Changes to an antibody Fv against a NIPSNAP domain protein

The target was a NIPSNAP domain-containing protein from Pseudonocardiaceae. The site lay along a helical stretch and the strands beside it, mixing nonpolar surface with both acidic and basic side chains.

Target sequence: MTEPWLLETRVFKLKPGTRAEFDRISREGTIPLMRRIGITVLAFGPSPLDEDEWHLVRAFPGVDERVRLAGSLYEQPEWAEFDGPVGEMMADYSTALVPVPESTVKLLSEPGAFA

Starting Fv: VH: QVQLVQSGAEVKKPGASVKVSCKASGYTLWNVNYNWVRQAPRQGLEWMGMIRLRSGETRYAQKFKDRVTMTRDTSTSTVYMELSSLRSEDTAVYYCARVLSGDVEHILAYWGQGTLVTVSS VL: DIVMTQTPLSLSVTPGQPASISCRSSESLVDSLGQRYLYWYLHKPGQPPQLLIYLVSNRASGVPDRFSGSGSGTDFTLKISRVEAEDVGVYYCMQSRQFPFTFGGGTKVEIK

Modelled complex:
């Protein structure tokens, strides 16, 4: 446990009117897929103050594992079903990586850490 | 699977321009970038630049900055590379390459079949 | 620009024998998060380049486990534990630590 984890914060800007469907596909499809392949998903959902904004918070045990797990996601057969719809709904997204101790990820993984 | 299909071979005279297209099919098209890499006869691989499909943002190698223009058409998932003021040393096979995903932006995982551009008088 | 130097320029290998290719960078390929921006590609005759190894040691999808990569901040190695006829081609290292991305000069691998 000598290297920090990476806390990934991602903000999606969605095309007008698409957030509810994007949220549904995420909750029913893409998020479960991420978790099934071993990606730690800490938070996700519609963001306040902008009706077209949606957020995703993930964590990875280092840079190499982030590359491996993120790459693996897009190679899953199920991803082909999501790629078209989610791509059509996105206008853009931004990603920030924050190095954190594993203990921070454990705290953020506790029930009730996010709303 | 992701496939990249490039436009056909071209023969050009010195001083002309060439525009090569690269059309993508398959999954994950919205937050990827495309890179152009060329190989002159009996030479190695040379990176020319990149374009992000969605935003159109570009980055060019300094060697080509004044002569290369990369553009895209998001509706067809197609990127273009135009090289102007052609010289004989621009004779090469030109490849487009797409990154694995938006999360792994430097990994050139998918490559087109290549486009031979011959510059001769 | 970061200069990538490959050795040897060519290898002639008996099938089933190991091969090792060296790549050195003129500057460190390690960023502030410890990520190492080194990749290996194989350019087989008549085909486009193919990604073999990304970020020093990770095999791309479908790449056999006889290929392995290792390295430090400036000194990197691709190993093929048992060369097969399908491994013939020119091997390139590439860096993406800074723009422009640059390739090594290539190592041609042939079967004896």
């Amino acid at each position: 446990m000598t290297e920090p984890w990476l806390l990934e914060t991602r903000v999606f800007k969605l095309k007008p009117g698409t957030r509810a469907e994007f949220d549904r596909i995420s909750r029913e499809g893409t998020i479960p897929l991420m978790r099934r392949i071993g990606i730690t998903v800490l938070a996700f959902g519609p963001s306040p103050l902008d009706e077209d904004e949606w957020h995703l918070v993930r964590a990875f045990p280092g840079v190499d594992e982030r590359v491996r797990l993120a790459g693996s996601l897009y190679e899953q057969p199920e991803w082909a079903e999501f790629d078209g719809p989610v791509g059509e709904m996105m206008a853009d997204y931004s990603t920030a990586l924050v190095p954190v101790p594993e203990s921070t990820v454990k705290l953020l993984s506790e029930p009730g850490a996010f709303a | 699977q992701v496939q990249l299909v490039q436009s056909g071979a071209e023969v050009k005279k010195p001083g002309a321009s060439v525009k090569v297209s690269c059309k993508a099919s398959g999954y994950t098209l919205w937050n990827v970038n495309y890179n152009w890499v060329r190989q002159a006869p009996r030479q190695g691989l040379e990176w020319m630049g990149m374009i992000r499909l969605r935003s159109g943002e570009t980055r060019y190698a300094q060697k080509f900055k004044d002569r290369v223009t990369m553009t895209r058409d998001t509706s067809t998932s197609t990127v273009y590379m135009e090289l102007s003021s052609l010289r004989s040393e621009d004779t090469a096979v030109y490849y487009c390459a797409r990154v694995l995903s938006g999360d792994v932006e430097h990994i050139l995982a998918y490559w087109g079949q290549g486009t031979l551009v011959t510059v001769s008088s | 620009d970061i200069v990538m130097t490959q050795t040897p320029l060519s290898l002639s290998v008996t099938p089933g024998q190991p091969a090792s290719i060296s790549c050195r960078s003129s500057e460190s390929l390690v960023d502030s998060l410890g990520q190492r921006y080194l990749y290996w590609y194989l350019h087989k005759p008549g085909q486009p380049p193919q990604l073999l190894i990304y970020l020093v040691s990770n095999r791309a999808s479908g790449v056999p486990d006889r290929f392995s990569g290792s390295g430090s901040g400036t000194d990197f190695t691709l190993k093929i534990s048992r060369v097969e006829a399908e491994d013939v081609g020119v091997y390139y290292c590439m860096q993406s630590r800074q723009f422009p991305f640059t390739f090594g000069g290539g190592t041609k691998v042939e079967i004896k």

Every structure here was modelled, and every verdict on binding was predicted from that model's interface rather than measured. Antibody residues carry HC or LC for the heavy or light chain, numbered sequentially along each; residues without a prefix are the target's.

At the start, CDR-H1 lay against Tyr74, Asp83 and the surface around Tyr93. From CDR-H3, HC Asp103 formed salt bridges with Arg10, Arg58 and Arg66, while HC Val104 joined LC Tyr54 and LC Leu55 around Val67.

The first step, HC p.Val104Thr, changed a CDR-H3 valine resting on Val67. The mutant was predicted to be affinity-neutral and was not kept. Threonine held the same contact, probably because it has nearly the shape of valine.

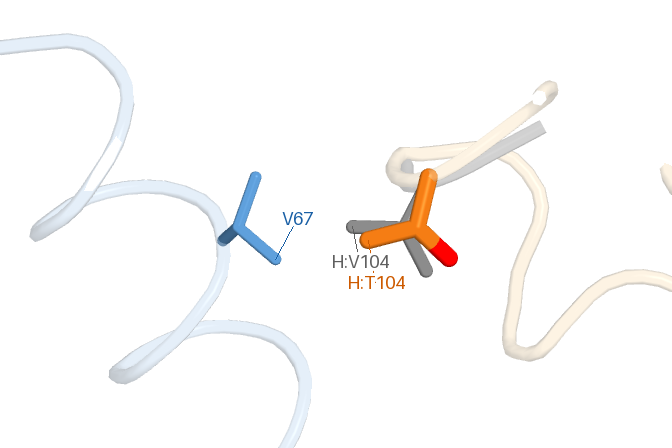
HC p.Val104Thr beside Val67, with the old side chain gray, the new one orange and the target's residues blue. These views use one predicted model apiece and draw its polar contacts as dashes; only those that persist from model to model count as bonds in the text.

Next came HC p.Leu100Trp, at a CDR-H3 leucine that only grazed Gly71 and Glu75. Predicted affinity went up, and this became the best design so far. The tryptophan packed against Val67 and Gly71 and hydrogen-bonded to Glu75, which also gained a hydrogen bond from HC Tyr110. Glycine leaves an open patch on a helix, and the broad indole probably covered it better than leucine could.

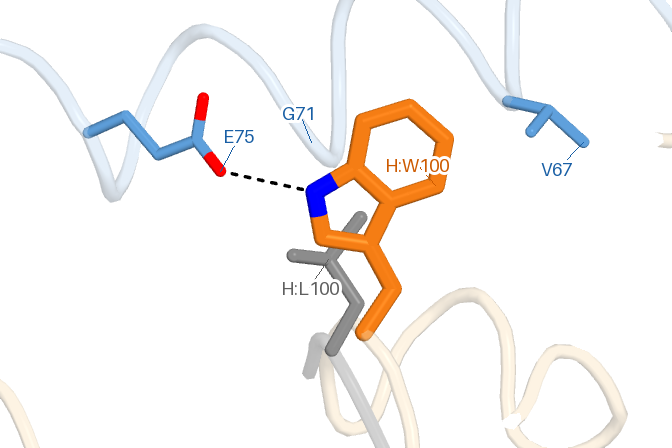
HC p.Leu100Trp with Val67, Gly71 and Glu75.

In CDR-H1, HC p.Leu29Phe replaced a leucine lying against Tyr74. It had no appreciable effect on predicted binding and was set aside. The phenylalanine merely brushed Asp83, and HC Tyr27 lost Tyr74 while HC Trp30 gained contact with Gly87, so the shifts may have cancelled out.

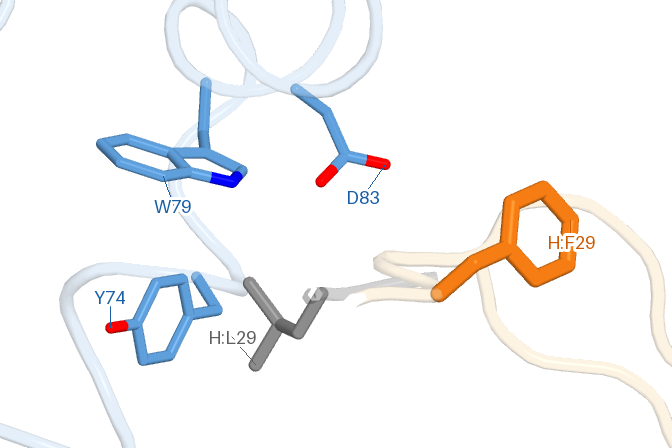
HC p.Leu29Phe with Tyr74, Trp79 and Asp83.

HC p.Leu29Ile exchanged the same leucine on Tyr74 for its isomer. The prediction classed it as affinity-neutral, and leucine stayed. Isoleucine also reached Tyr74, suggesting that the position of the branch mattered little.

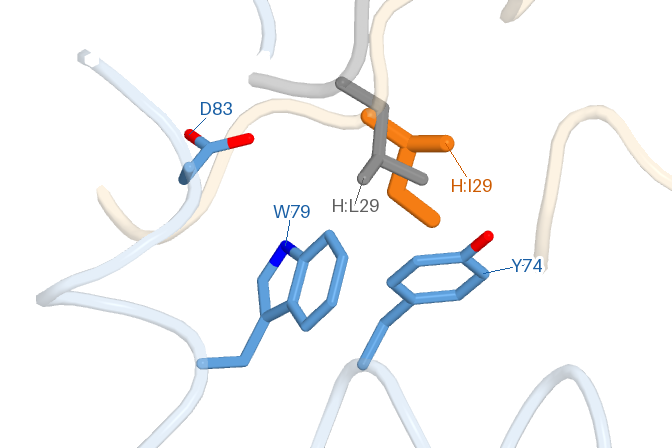
HC p.Leu29Ile with Tyr74, Trp79 and Asp83.

HC p.Leu29Met put an unbranched side chain at that Tyr74 contact. Predicted affinity stayed about the same, and leucine was again retained. Methionine packed against Tyr74 too; the position seemed to accept various hydrophobic shapes without preferring any.

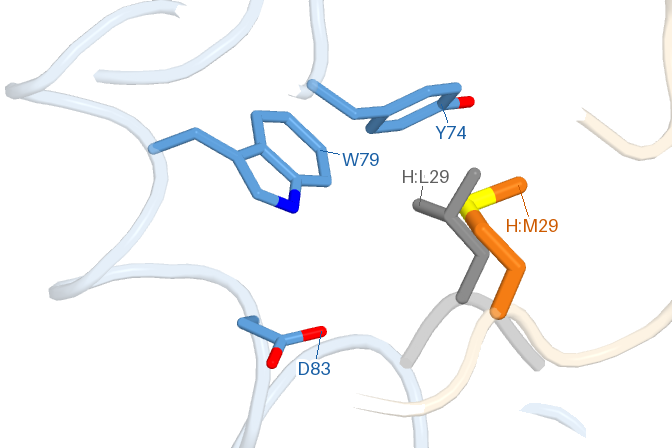
HC p.Leu29Met with Tyr74, Trp79 and Asp83.

HC p.Ile107Val/LC p.Tyr54Lys changed a CDR-H3 isoleucine that scarcely reached Val67 and a framework tyrosine packed against it. The pair was predicted to be strongly unfavorable and was dropped. The complex could not be modelled reliably, leaving no new contacts to read. Trading an aromatic ring for a charge beside a nonpolar valine was a plausible cause, but the changes were not tested separately.

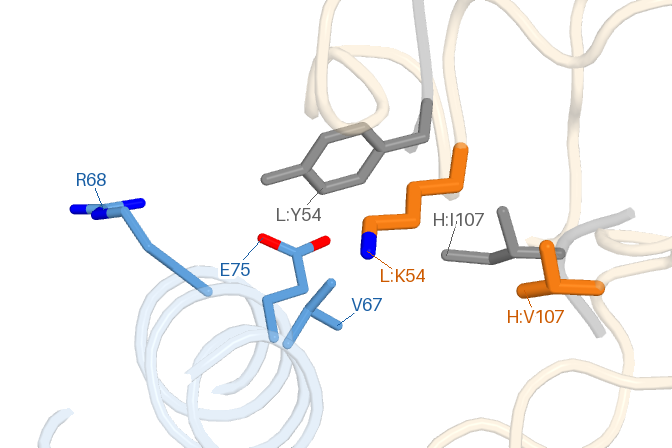
HC p.Ile107Val/LC p.Tyr54Lys with Val67, Arg68 and Glu75.

HC p.Gly102Glu added a side chain where CDR-H3 had only skimmed Tyr93. The mutant was predicted to be affinity-enhancing and was carried forward. The glutamate lay against Tyr93 and hydrogen-bonded to it. A carboxylate is a good partner for a tyrosine hydroxyl, and the added reach probably turned a near miss into a useful contact.

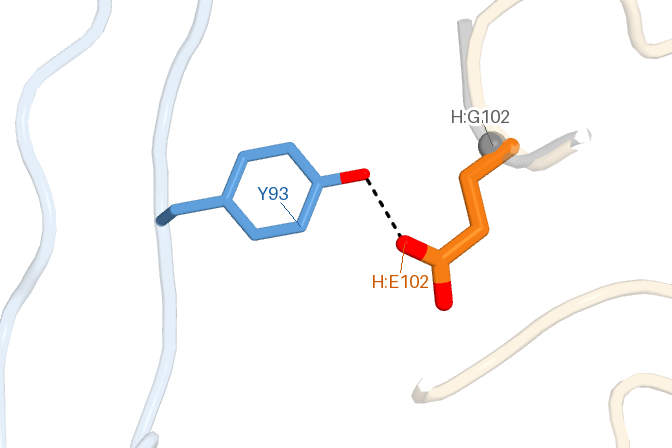
HC p.Gly102Glu beside Tyr93.

HC p.Asn33Ala/p.Ala109Lys altered positions in CDR-H1 and CDR-H3, neither in regular contact with the target. Predicted affinity rose, and both changes entered the best design so far. HC Ala33 still made no lasting contact, and HC Lys109 just reached Glu75. Elsewhere, HC Trp100 gained a hydrogen bond to the Gly71 backbone, and HC Tyr27 lost Trp79. A positive charge near Glu75 or a subtle resettling of the loops might have helped, but neither change could be credited alone.

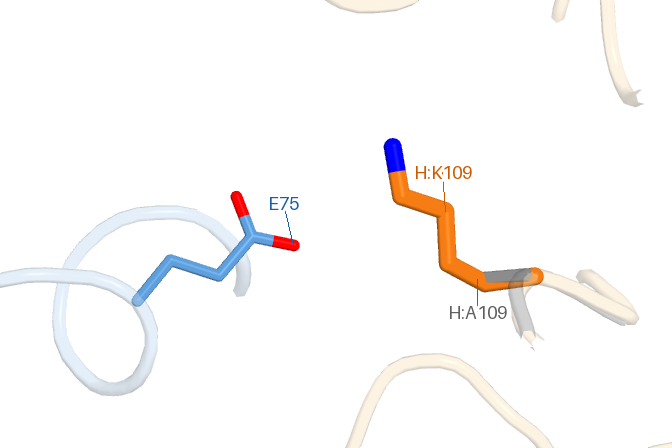
HC p.Ala109Lys beside Glu75.

HC p.Trp100Leu restored leucine where tryptophan covered Val67, Gly71 and Glu75, with hydrogen bonds to Glu75 and the Gly71 backbone. For predicted binding this was strongly unfavorable, so tryptophan stayed. Leucine made only glancing contact with Val67 and Gly71, and HC Tyr110 lost its bond to Glu75. The reversal supported the idea that the large ring both filled this patch and steadied its neighbours.

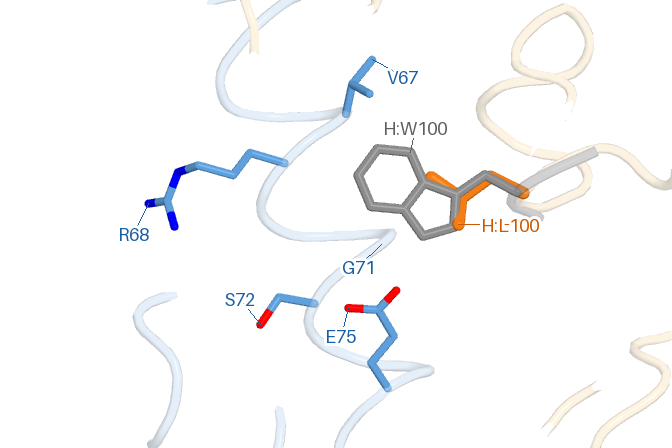
HC p.Trp100Leu with Val67, Arg68, Gly71, Ser72 and Glu75.

HC p.Val99Asp placed a charge at a CDR-H3 position with no consistent target contact. It was classed as affinity-neutral in the prediction and was not adopted. The aspartate did not engage the target either, which probably explained the tolerance, although HC Asp103 picked up a salt bridge to Arg58 and ceded Ala70 to HC Val104.

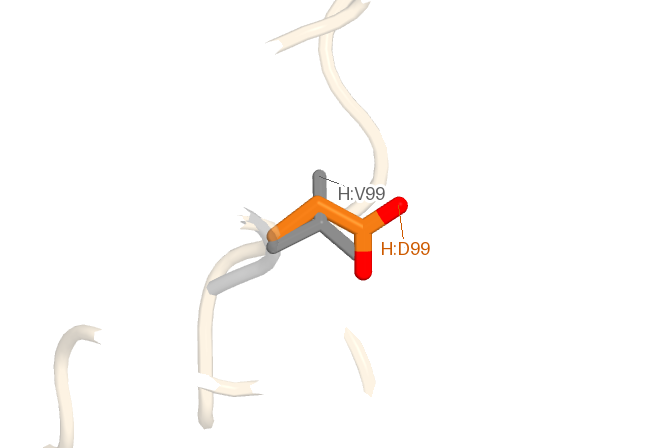
HC p.Val99Asp, with no target residue near enough to draw.

In CDR-L1, LC p.Gln35Tyr replaced a glutamine resting on Val63. Predicted affinity was essentially unchanged, and glutamine remained. The tyrosine kept Val63, extended to Val67 and hydrogen-bonded to Arg66. Why these additions brought no benefit was not evident from the contacts.

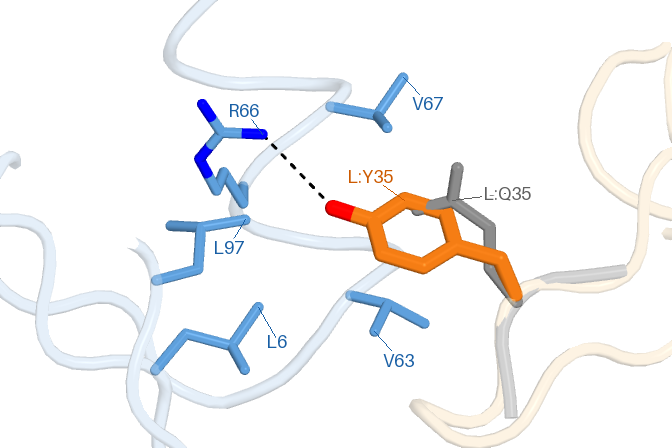
LC p.Gln35Tyr with Leu6, Val63, Arg66, Val67 and Leu97.

HC p.Tyr27Phe removed the hydroxyl from a CDR-H1 ring lying against Tyr74 and Glu75. It had no real effect on predicted binding and was left behind. Phenylalanine kept those contacts and also met Asp83, suggesting that the ring mattered more than its hydroxyl.

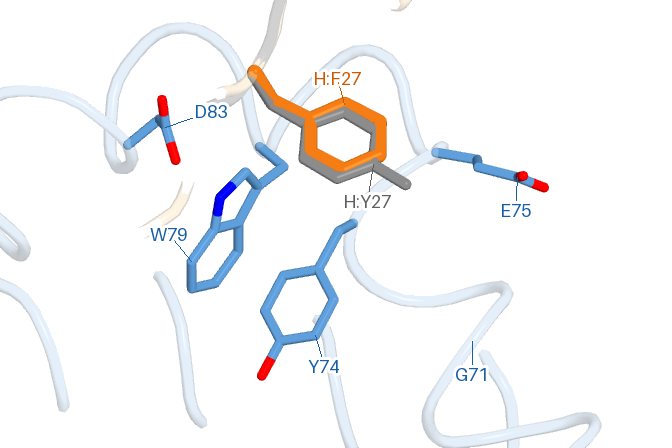
HC p.Tyr27Phe with Gly71, Tyr74, Glu75, Trp79 and Asp83.

HC p.Trp100His/p.Glu102Tyr changed both the tryptophan spanning Val67, Gly71 and Glu75 and the glutamate bonded to Tyr93. The mutant was predicted to be sharply affinity-reducing and was discarded. Histidine still packed against Gly71 and bonded to Glu75, but lost Val67 and the backbone hydrogen bond. The new tyrosine lay against Tyr74 and Tyr93 without a hydrogen bond. Elsewhere, HC Arg54 came near the like-charged Lys15, and LC Leu55 left Asp64. Reduced coverage of the helix would fit the earlier leucine result, though either change could have contributed.

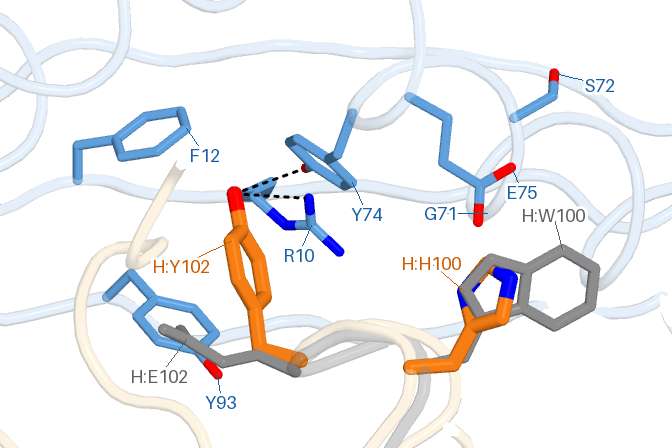
HC p.Trp100His/p.Glu102Tyr with target residues including Gly71, Tyr74, Glu75 and Tyr93.

HC p.Val104Thr came up again, now in the newer background, with the valine still on Val67. Predicted affinity held about level, and valine was kept. Threonine preserved the contact, again probably through its similar shape. The hydrogen bonds from HC Trp100 to Gly71 and from HC Asp103 to Tyr74 disappeared without evident cost.

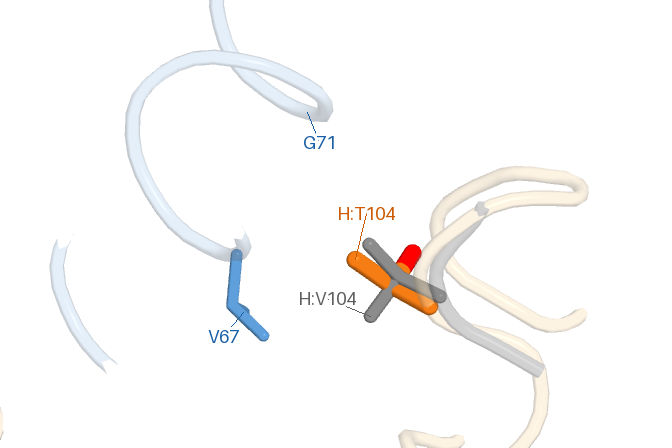
HC p.Val104Thr with Val67 and Gly71.

LC p.Gln35Asp swapped the glutamine on Val63 for a shorter, acidic residue. This was unfavorable for predicted binding and was not retained. Aspartate still met Val63, and salt bridges appeared from HC Asp103 to Arg58 and from LC Arg36 to Asp64, so the contacts did not explain the decline. Since uncharged glutamine and tyrosine both served, one possibility was the cost of stripping water from a carboxylate against a nonpolar surface.

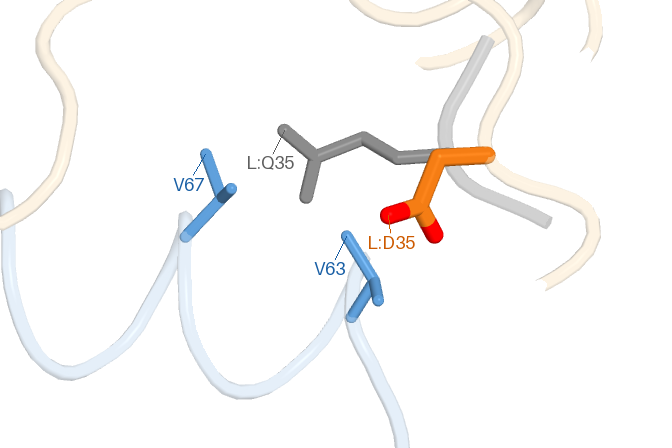
LC p.Gln35Asp with Val63 and Val67.

HC p.Glu102Gly/p.His106Tyr removed the glutamate bonded to Tyr93 and replaced a CDR-H3 histidine at the fringe of Val67. The predicted classification was affinity-reducing, and neither change was kept. HC Tyr106 settled against Val67, but the glycine hardly reached Tyr93, and HC Trp100 lost its packing against Glu75. Given the earlier benefit of glutamate alone, its removal was the likelier cause; the tyrosine's own effect remained unknown.

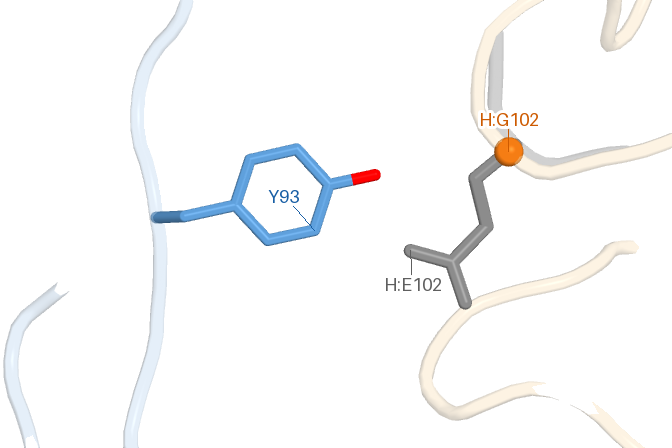
HC p.Glu102Gly beside Tyr93.

LC p.Leu33Tyr/p.Tyr54Ala changed a CDR-L1 leucine, by then only in light contact with Leu6, Val63 and Pro99, along with the framework tyrosine on Val67. Predicted affinity went down, and the pair was dropped. LC Tyr33 packed against Pro99, whereas LC Ala54 made no stable contact and LC Asn58 lost a hydrogen bond to Asp64. Uncovering Val67 would fit both steps that removed LC Tyr54, although neither isolated that change.

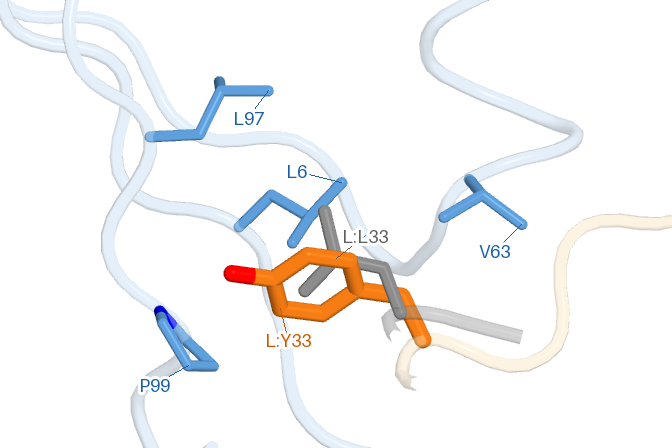
LC p.Leu33Tyr with Leu6, Val63, Leu97 and Pro99.

The best design overall carried HC p.Asn33Ala/p.Leu100Trp/p.Gly102Glu/p.Ala109Lys, with the light chain unchanged. Its predicted binding was far better than that of the starting Fv, and its interface was modelled with confidence.

Final Fv: VH: QVQLVQSGAEVKKPGASVKVSCKASGYTLWNVAYNWVRQAPRQGLEWMGMIRLRSGETRYAQKFKDRVTMTRDTSTSTVYMELSSLRSEDTAVYYCARVWSEDVEHILKYWGQGTLVTVSS VL: DIVMTQTPLSLSVTPGQPASISCRSSESLVDSLGQRYLYWYLHKPGQPPQLLIYLVSNRASGVPDRFSGSGSGTDFTLKISRVEAEDVGVYYCMQSRQFPFTFGGGTKVEIK

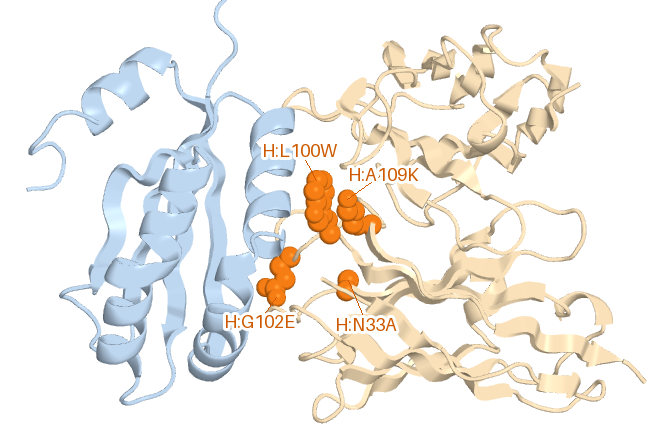
The whole final complex, with the target pale blue, the binder pale orange and the side chains that differ from the start as orange spheres.

Against this target, the predictions most clearly favored tryptophan at HC 100, covering Val67 and Gly71 and bonding to Glu75, and glutamate at HC 102, reaching Tyr93. HC Ala33 and HC Lys109 were favored as a pair. The modelled interface also rested on HC Asp103 against Arg10 and Arg66, HC Thr28 against Asp83, and HC Trp30 on the surface from Gly87 to Tyr93, though none of these was varied.

The predictions allowed either tyrosine or phenylalanine at HC 27, several hydrophobic residues at HC 29, valine or threonine at HC 104, and glutamine or tyrosine at LC 35. They argued against a smaller side chain at HC 100, glycine at HC 102 and aspartate at LC 35, and, on the evidence of paired changes only, against giving up the ring of LC Tyr54 beside Val67.